# Changing a minibinder against an Actinomycetes NUDIX protein

The target is a NUDIX domain-containing protein from an Actinomycetes bacterium.

Target sequence: MIAAVVVSDEFRAADSNRAVPRSHSMRESCMRSFRVGGGLIVVDNRLLLAANRRKHGAIEWTPPGGVIDNGESVRMGITREVREETGLHVAEWHECHYTVSVEAPDMGWTMSVESWFSPAAAGEIALEDPDGIVEQALFVDLDKVEGLLVESPMWVRVPLMAWINGGMGPAGDFSFRLIGSDRSTARVEQISR

Starting minibinder: RSLSMFILFLRTAWDDYTADEAVSLYKKHGDTDDEIFLEMASIFLRFRFGKEKGEEVLRRVRQ

Computed backbone of the complex, before any changes:
Amino acid sequence: MIAAVVVSDEFRAADSNRAVPRSHSMRESCMRSFRVGGGLIVVDNRLLLAANRRKHGAIEWTPPGGVIDNGESVRMGITREVREETGLHVAEWHECHYTVSVEAPDMGWTMSVESWFSPAAAGEIALEDPDGIVEQALFVDLDKVEGLLVESPMWVRVPLMAWINGGMGPAGDFSFRLIGSDRSTARVEQISR
Amino acid sequence: RSLSMFILFLRTAWDDYTADEAVSLYKKHGDTDDEIFLEMASIFLRFRFGKEKGEEVLRRVRQ
């Protein structure tokens, strides 16, 4: 499962200036890095998405995926997460079409996402766990995807829509920064495409 | 199915869990004797609840 939590709905692309010092002199052991993988699975011009229920009932749609365990490759991890979240089996991944980096320097962590493409998945969608996080998985018509992403974090929505609108080929790297260490004042901004 | 440590921190920090609910989730799914877990829990609890209340919640996770 891709961690898709909205910190702030507001994007301040024009005003990322000087509120935070440029100091990034950190001790080697202060930063935690998380590896995440996501599956971009398109079959019959429809994209596989998973729906996750948040505590207050909001439904958050994302590509299937999640944190990559120690000892597994990214592709192995994405295959495992897709099966756990949707019941589907992806035999082979073609290429990584985009990456997403999220840096939270004021909190001391980073997240790296690799989004890998497959034109095929085997089996039928089956949701295993009634008390699990994933409530629904669907192949969604491409023209309906944006409407489902309105509540998704910027670092999920922006790269995925760029990939779709760019023709679903390699789309490069996206970078985001979470500024702040307190939820009430934190902001997310895109720092590069 | 168990949650990964990072997902646990993200959910409890950005969803509107109360302090009691966050303590319950961290005790259920977290390794509350592990120093790395406690370091990250401190960071995310202070993010969610502010510095003072976040540290109070962390102390209850340790108990």
């Amino acid at each position: 499962m891709i961690a898709a939590v909205v910190v702030s709905d507001e994007f301040r692309a024009a005003d990322s200036n000087r509120a935070v010092p440029r100091s990034h002199s950190m001790r080697e052991s202060c930063m935690r890095s998380f590896r995440v993988g996501g599956g971009l699975i398109v079959v019959d011009n429809r994209l596989l998405l998973a729906a996750n229920r948040r505590k207050h009932g909001a439904i958050e749609w994302t590509p299937p995926g999640g944190v990559i365990d120690n000892g597994e490759s990214v592709r192995m991890g994405i295959t495992r997460e897709v099966r756990e979240e949707t019941g589907l089996h992806v035999a082979e991944w073609h290429e990584c079409h985009y990456t997403v980096s999220v840096e939270a320097p004021d909190m001391g962590w980073t997240m790296s996402v690799e989004s890998w493409f497959s034109p095929a998945a085997a089996g039928e969608i089956a949701l295993e766990d009634p008390d699990g996080i994933v409530e629904q998985a669907l192949f969604v018509d491409l023209d309906k995807v944006e409407g489902l992403l309105v509540e998704s974090p910027m670092w999920v929505r922006v790269p995925l829509m760029a990939w779709i609108n760019g023709g679903m080929g390699p789309a490069g790297d996206f970078s985001f920064r979470l500024i702040g260490s307190d939820r009430s004042t934190a902001r997310v901004e895109q720092i590069s495409r | 199915r168990s949650l990964s440590m990072f997902i646990l921190f993200l959910r409890t920090a950005w969803d509107d869990y109360t302090a009691d609910e966050a303590v319950s989730l961290y005790k259920k799914h977290g390794d509350t004797d592990d120093e790395i877990f406690l370091e990250m829990a401190s960071i995310f609890l202070r993010f969610r609840f502010g510095k003072e209340k976040g540290e109070e919640v962390l102390r209850r996770v340790r108990q």

All the structures and outcomes here are computed predictions, and none comes from an experiment.

1. What does W14L+I43F do to the starting design, our first baseline? Binder W14 rests against target V7 and L178, with hydrogen bonds to R54 and R183, while binder I43 touches target M107. The modelled interaction gets weaker, so the baseline stays. The binder shifts, and F43 reaches target R32 and W109 as well as M107, but L14 keeps only the backbone bond to R183. Leucine may be too small to replace the aromatic ring, though either change could be responsible.

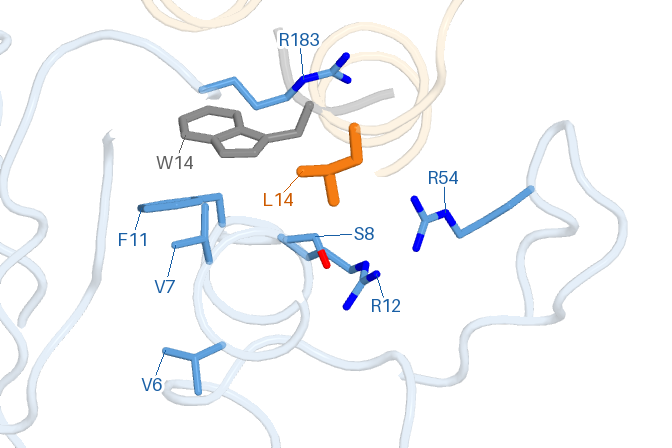
W14L near target V7, R54 and R183, with the old side chain gray, the new one orange and target residues blue. The close-ups each come from a single predicted structure, whose polar contacts are dashed; the text follows the consensus of the predictions, so the two can differ.

2. How about L3I+F6D+F44M? Binder L3 has no steady contact, F6 sits against target F34, V67, W109 and M111, and F44 against target M107 and W109. Predicted affinity falls sharply, and the binder has no reliable placement. Removing both rings beside W109 at once may cost too much nonpolar contact, but no single change can be blamed.

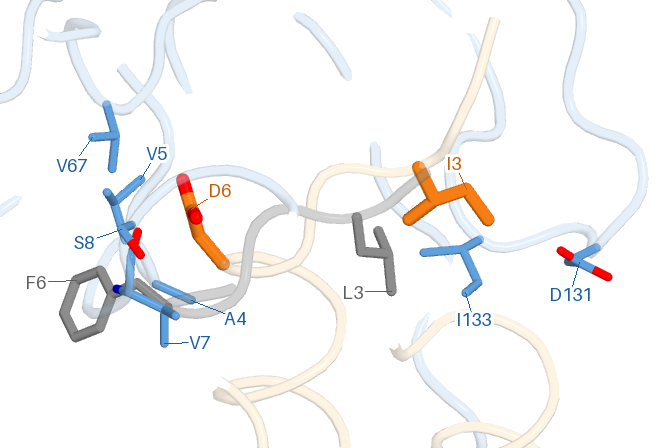
F6D and L3I, with target V5, V67 and I133.

3. What happens with R1M+S4E+Y17V? Binder R1 grazes target E84 and D129, S4 meets target V67, and Y17 lies against target K55. The combination is predicted to impair binding severely, leaving the binder's position uncertain. One possible cost is putting a charged glutamate next to nonpolar V67.

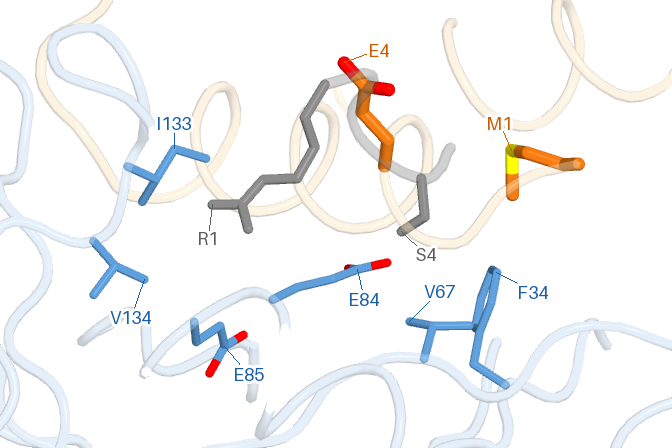
R1M and S4E overlaid on the baseline's pose, near target V67, E84 and E85.

4. And I7M+D16R? Binder I7 touches target A3 and V67, while D16 hydrogen-bonds to target H56 and forms a salt bridge with R183. The modelled interaction gets much weaker. In a shifted pose, M7 meets target M1, I2 and N52, R16 only brushes K55, and binder W14 loses its bond to R54. Reversing the charge in a region this rich in arginine and lysine is a likely contributor.

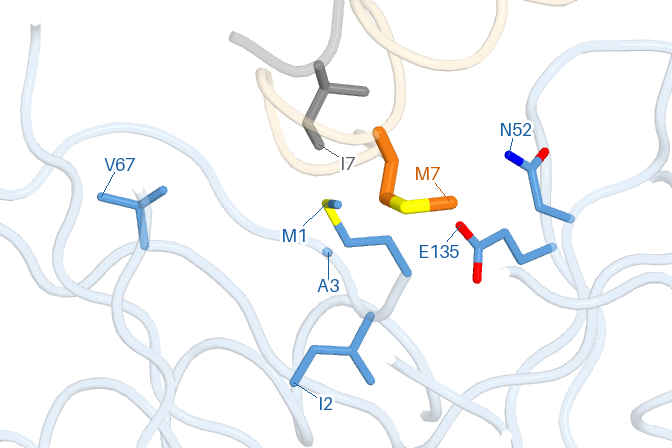
I7M among target M1, I2, A3, N52 and V67.

5. What comes of Y17H+F47G? Binder Y17 leans on target K55. Binder F47 nestles among target M107, L178, S181, D182, R183 and A186, and makes a backbone-to-backbone hydrogen bond with R183. Predicted affinity drops steeply, and no dependable arrangement emerges. Glycine would leave that site empty and tends to loosen helices, making it the more plausible culprit.

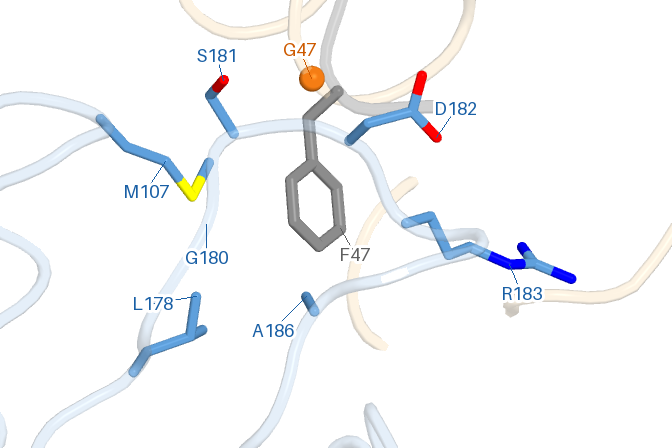
F47G overlaid on the baseline's pose, with target M107, L178, R183 and A186.

6. How does D16L+Y17E+I36V fare? Binder D16 bonds with target H56 and R183, Y17 contacts target K55, and I36 just reaches target R32. This set is predicted to impair binding heavily, with no clear docking position. Leucine cannot keep the aspartate's polar bonds, and moving the negative charge one place along may be no substitute.

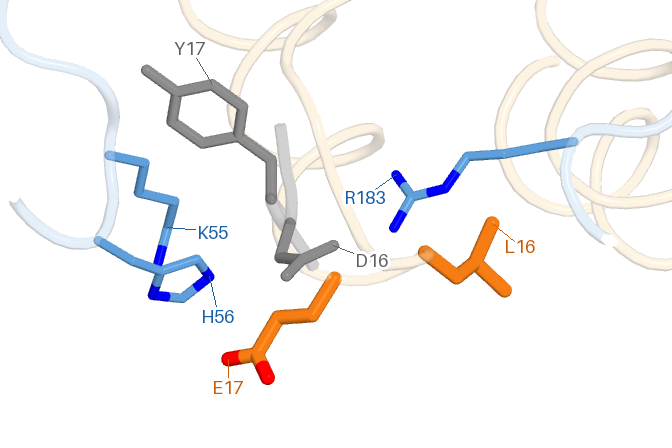
D16L and Y17E overlaid on the baseline's pose, beside target K55, H56 and R183.

7. What is the effect of R11I+I43E? Binder R11 skims target M1, N52 and I133, and I43 rests on target M107. The modelled interaction becomes far weaker, and the binder cannot be placed with confidence. Glutamate is probably a poor neighbour for methionine, although losing the arginine could matter too.

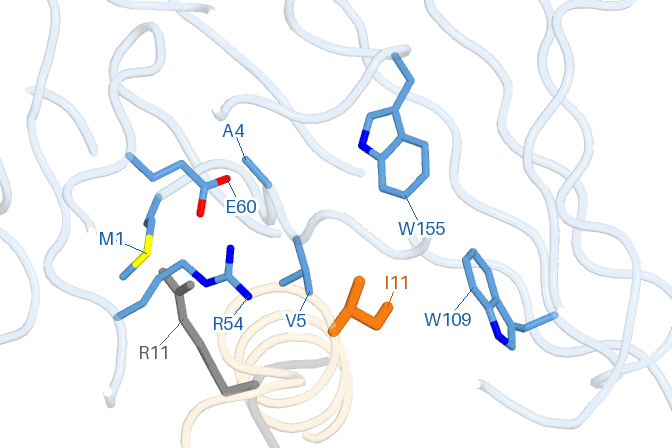
R11I overlaid on the baseline's pose, with target M1, A4, V5 and R54.

8. Where does E21L+E39F+R48L lead? Binder E21 forms a salt bridge with target K55, E39 lightly touches target R32, and R48 lies along target R183 despite their like charges. Predicted affinity falls a long way, with no trustworthy pose. Any relief of repulsion may be outweighed by losing the salt bridge and making three charged positions greasy.

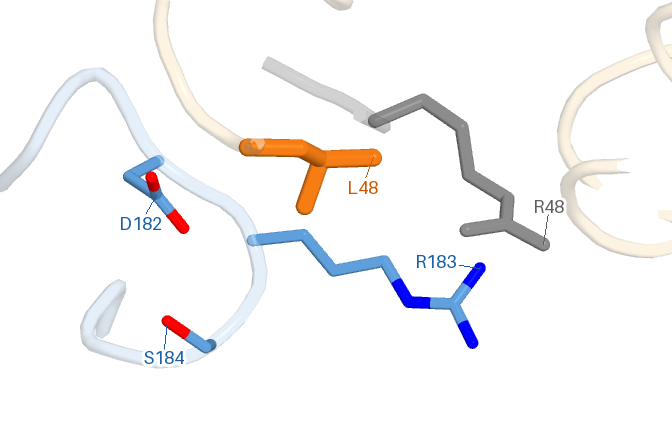
R48L overlaid on the baseline's pose, next to target D182, R183 and S184.

9. What about I7A+D15G+I43V? Binder I7 contacts target A3 and V67, and I43 contacts target M107. Binder D15 has a salt bridge to target R54 and hydrogen bonds to K55 and R183. The trio is predicted to improve binding and becomes the baseline. V43 still touches M107 and G15 keeps the backbone bond to R183, but A7 has no steady partner and the salt bridge is gone. These contacts do not explain the gain; perhaps smaller side chains let the binder settle into its shifted position.

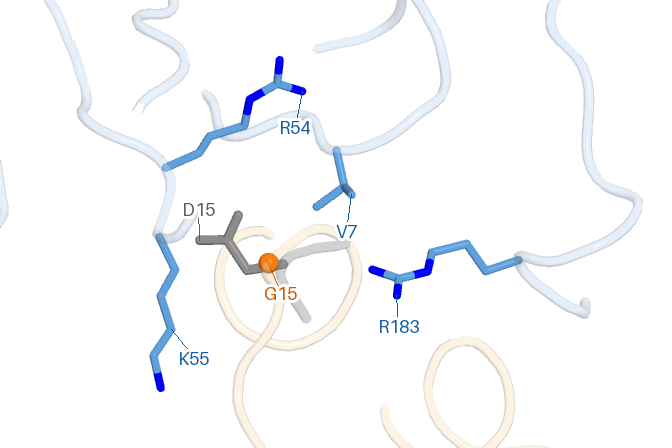
D15G beside target V7, R54, K55 and R183.

10. How does this baseline respond to F6L+D16E+R46K? Binder F6 now touches target F34, W109 and M111, D16 sits against target K55 and H56, and R46 grazes target S181. Predicted affinity is essentially unchanged, so the changes are not kept. The pose moves: L6 trades W109 for V67, binder L10 picks up W109, E16 adds a salt bridge to R183, and K46 still grazes S181. Each replacement preserves the old residue's general character, which may explain the tolerance.

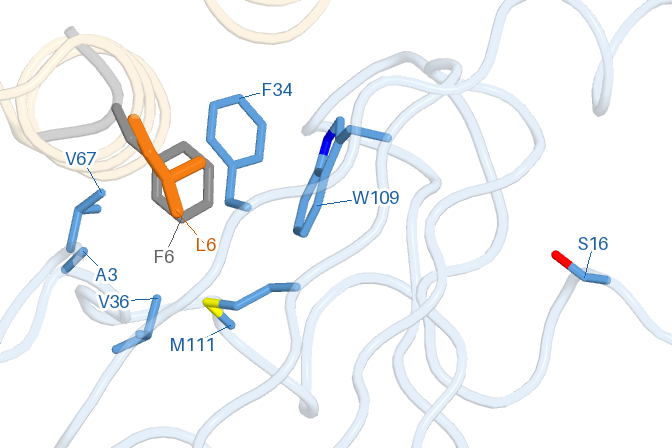
F6L with target F34, V67, W109 and M111.

11. What follows from R1F+E21Y+F44I? Binder R1 brushes target D131, E21 pairs with target K55, and F44 lies against target M107 and W109. The modelled interaction gets much weaker, and the binder's placement is unresolved. Both replacements of F44 so far have come with large losses, hinting that its ring matters, though the missing salt bridge is another candidate.

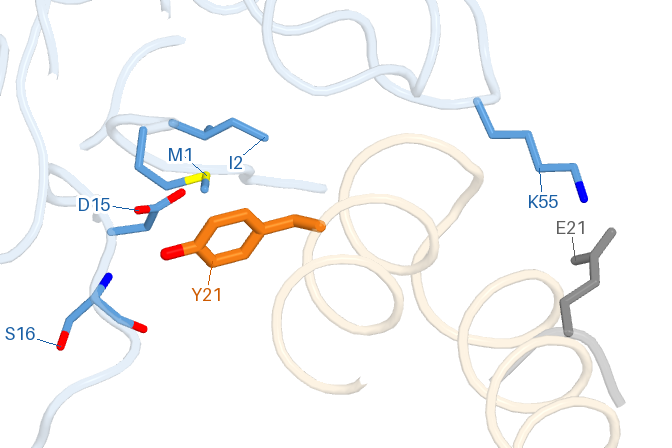
E21Y overlaid on the baseline's pose, with target M1, I2 and K55.

12. And what of L3I+W14F? In this baseline, binder L3 touches target I133, while W14 meets target D9, F11 and R183, with a backbone bond to the last. The modelled interaction gets stronger, and both changes carry forward. F14 keeps that bond and rests on target L178, while I3 only skims M1 and I133. As the binder shifts, its L10 gains target W109, M40 gains F34, and D16 forms a salt bridge with R54. A compact ring may fit here better than tryptophan or leucine, although W14F is never tested alone.

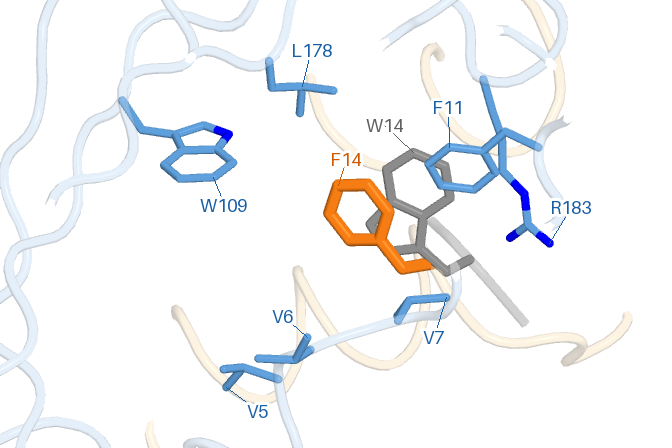
W14F among target V7, F11, W109, L178 and R183.

13. What does G15F+E39V bring? Binder G15 makes a backbone hydrogen bond to target R183, and E39 now has a salt bridge with target R32. Predicted affinity falls greatly, with no convincing pose. A bulky ring may crowd the loop at position 15, and valine cannot pair with the arginine.

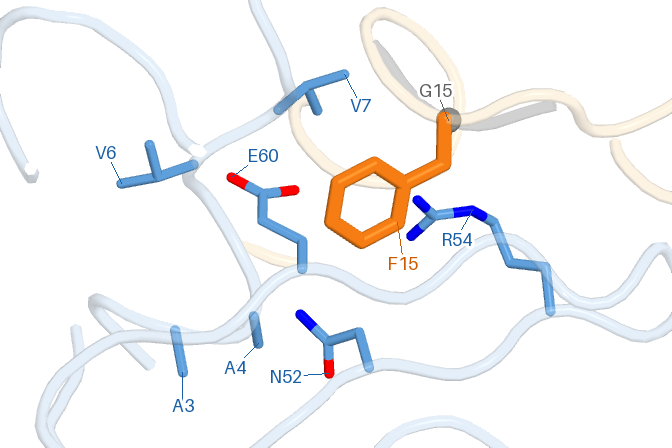
G15F overlaid on the baseline's pose, near target V7, N52 and R54.

14. How does M5E+R11K+Y17P turn out? Binder M5 has no stable partner, R11 touches target I133, and Y17 now rests against target R54. These changes are predicted to impair binding badly, and the model finds no secure placement. Proline could distort the loop that faces R54, but its effect cannot be separated from the others.

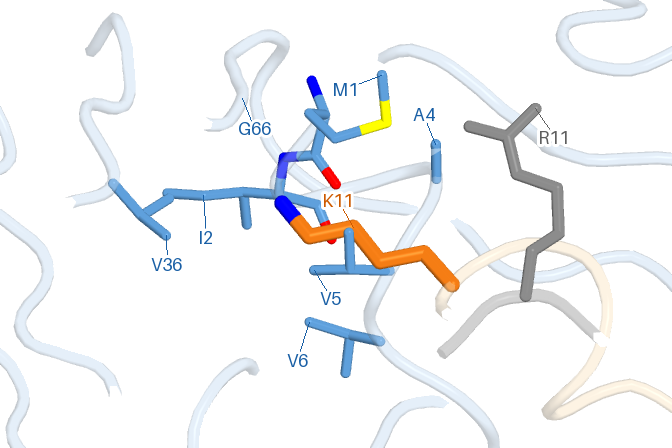
R11K overlaid on the baseline's pose, with target M1, I2, A4 and V5.

15. What happens under A13D+E21Y? Binder A13 hydrogen-bonds through its backbone to target R183, and E21 lies against target K55 in a salt bridge. The modelled interaction weakens drastically, leaving the pose in doubt. Tyrosine again removes the charge partner for K55, and aspartate may unsettle the end of the binder's first helix.

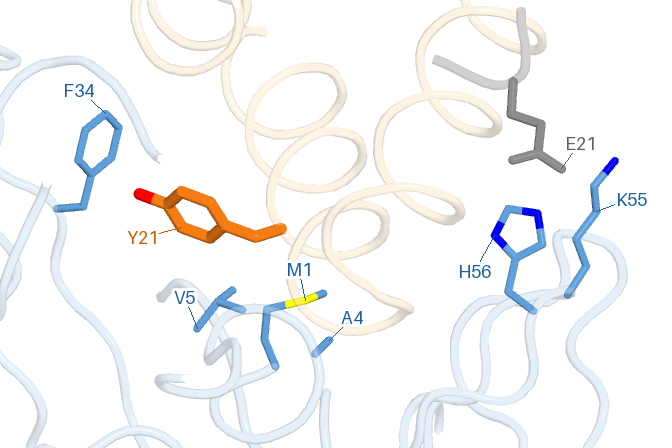
E21Y overlaid on the baseline's pose, with target K55 and H56.

16. What is the result of F6D+T12V? Binder F6 contacts target F34, V67, W109 and M111, while T12 has no steady contact. Predicted affinity rises, giving a new baseline. D6 stays against F34 and forms a salt bridge with target R32, and V12 just brushes R183. The binder shifts so that its A7 meets target V67, L10 moves from W109 to F34, and M40 reaches M31, while S4 and Y17 lose their contacts. The new charge pair plausibly helps. F6D was also part of the large loss in round 2, so its effect may depend on the surrounding residues, including F44, which is intact here.

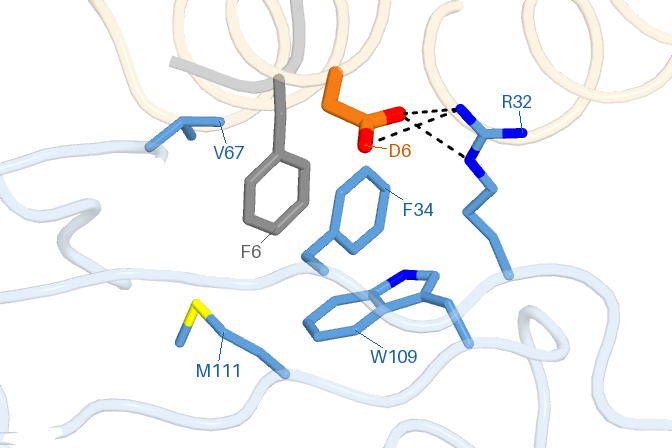
F6D with target R32, F34, V67, W109 and M111.

17. What does R1Q+F47Y+R48M do? Binder R1 has a salt bridge with target E84, close to positively charged R80. Binder F47 sits among target M107, L178 and S181 to R183, and R48 lies along R183. Predicted affinity falls sharply, so the baseline stands. Q1 touches E84 without the salt bridge, Y47 keeps its backbone bond but loses L178, and M48 hardly reaches R183. In the shifted pose, binder A13 also loses its bond to R183. The added hydroxyl may fit poorly, and these losses seem to outweigh the removal of like charges.

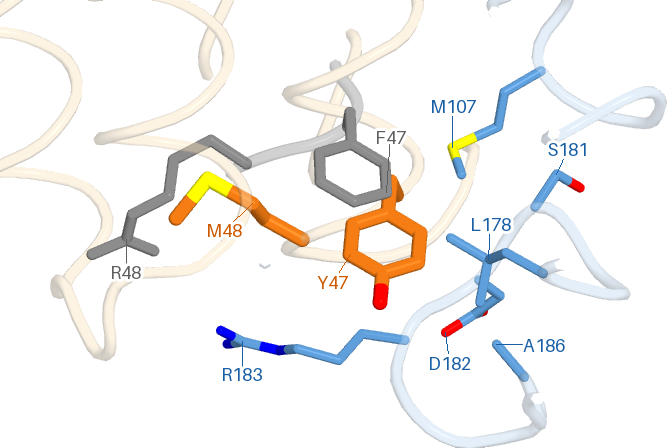
F47Y and R48M with target M107, L178, D182 and R183.

The best design is the one from round 16, carrying L3I+F6D+I7A+T12V+W14F+D15G+I43V. Its predicted binding is far stronger than the starting design's, and its interface is modelled with confidence.

Final minibinder: RSISMDALFLRVAFGDYTADEAVSLYKKHGDTDDEIFLEMASVFLRFRFGKEKGEEVLRRVRQ

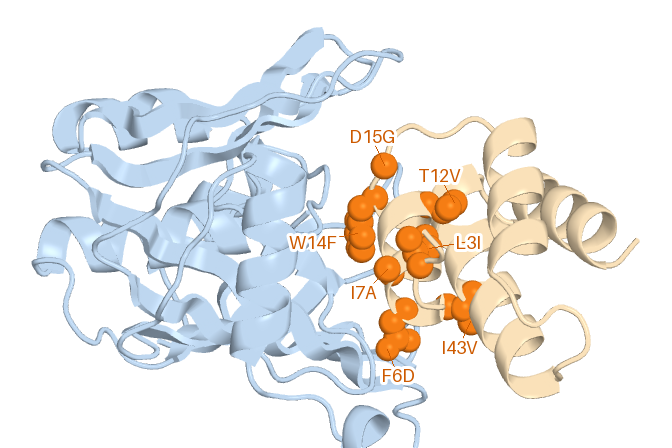
The whole final complex, with the target pale blue, the binder pale orange and side chains that differ from the start as orange spheres.

So what does this target want? Every round combines changes, so the lessons for single positions are inferences. The predictions favor a nonpolar core built on three binder phenylalanines: F14 against target A4, V5, W109 and L178; F44 against target F34, M107 and W109; and F47 between target M107, L178 and the loop carrying R183. Smaller nonpolar binder residues fill the edges, with A7 on target V67, L10 on F34, and M40 and V43 on M31.

Around that core, they favor complementary charges: binder D6 for target R32, an acid at binder position 16 for target R54 and R183, and binder R1 for target E84. Target R183 also hydrogen-bonds to the backbone of binder A13, G15 and F47, and small side chains appear to suit positions 13 and 15.

The predictions argue against replacing F44 or F47, removing the negative charge at 16, putting bulk at 15, or placing a charge or a large ring at 43. Every variant that alters binder R1, R11, Y17, E21, E39 or R48 also has much lower predicted affinity, so those are best left alone, even R48 with its like-charged neighbour.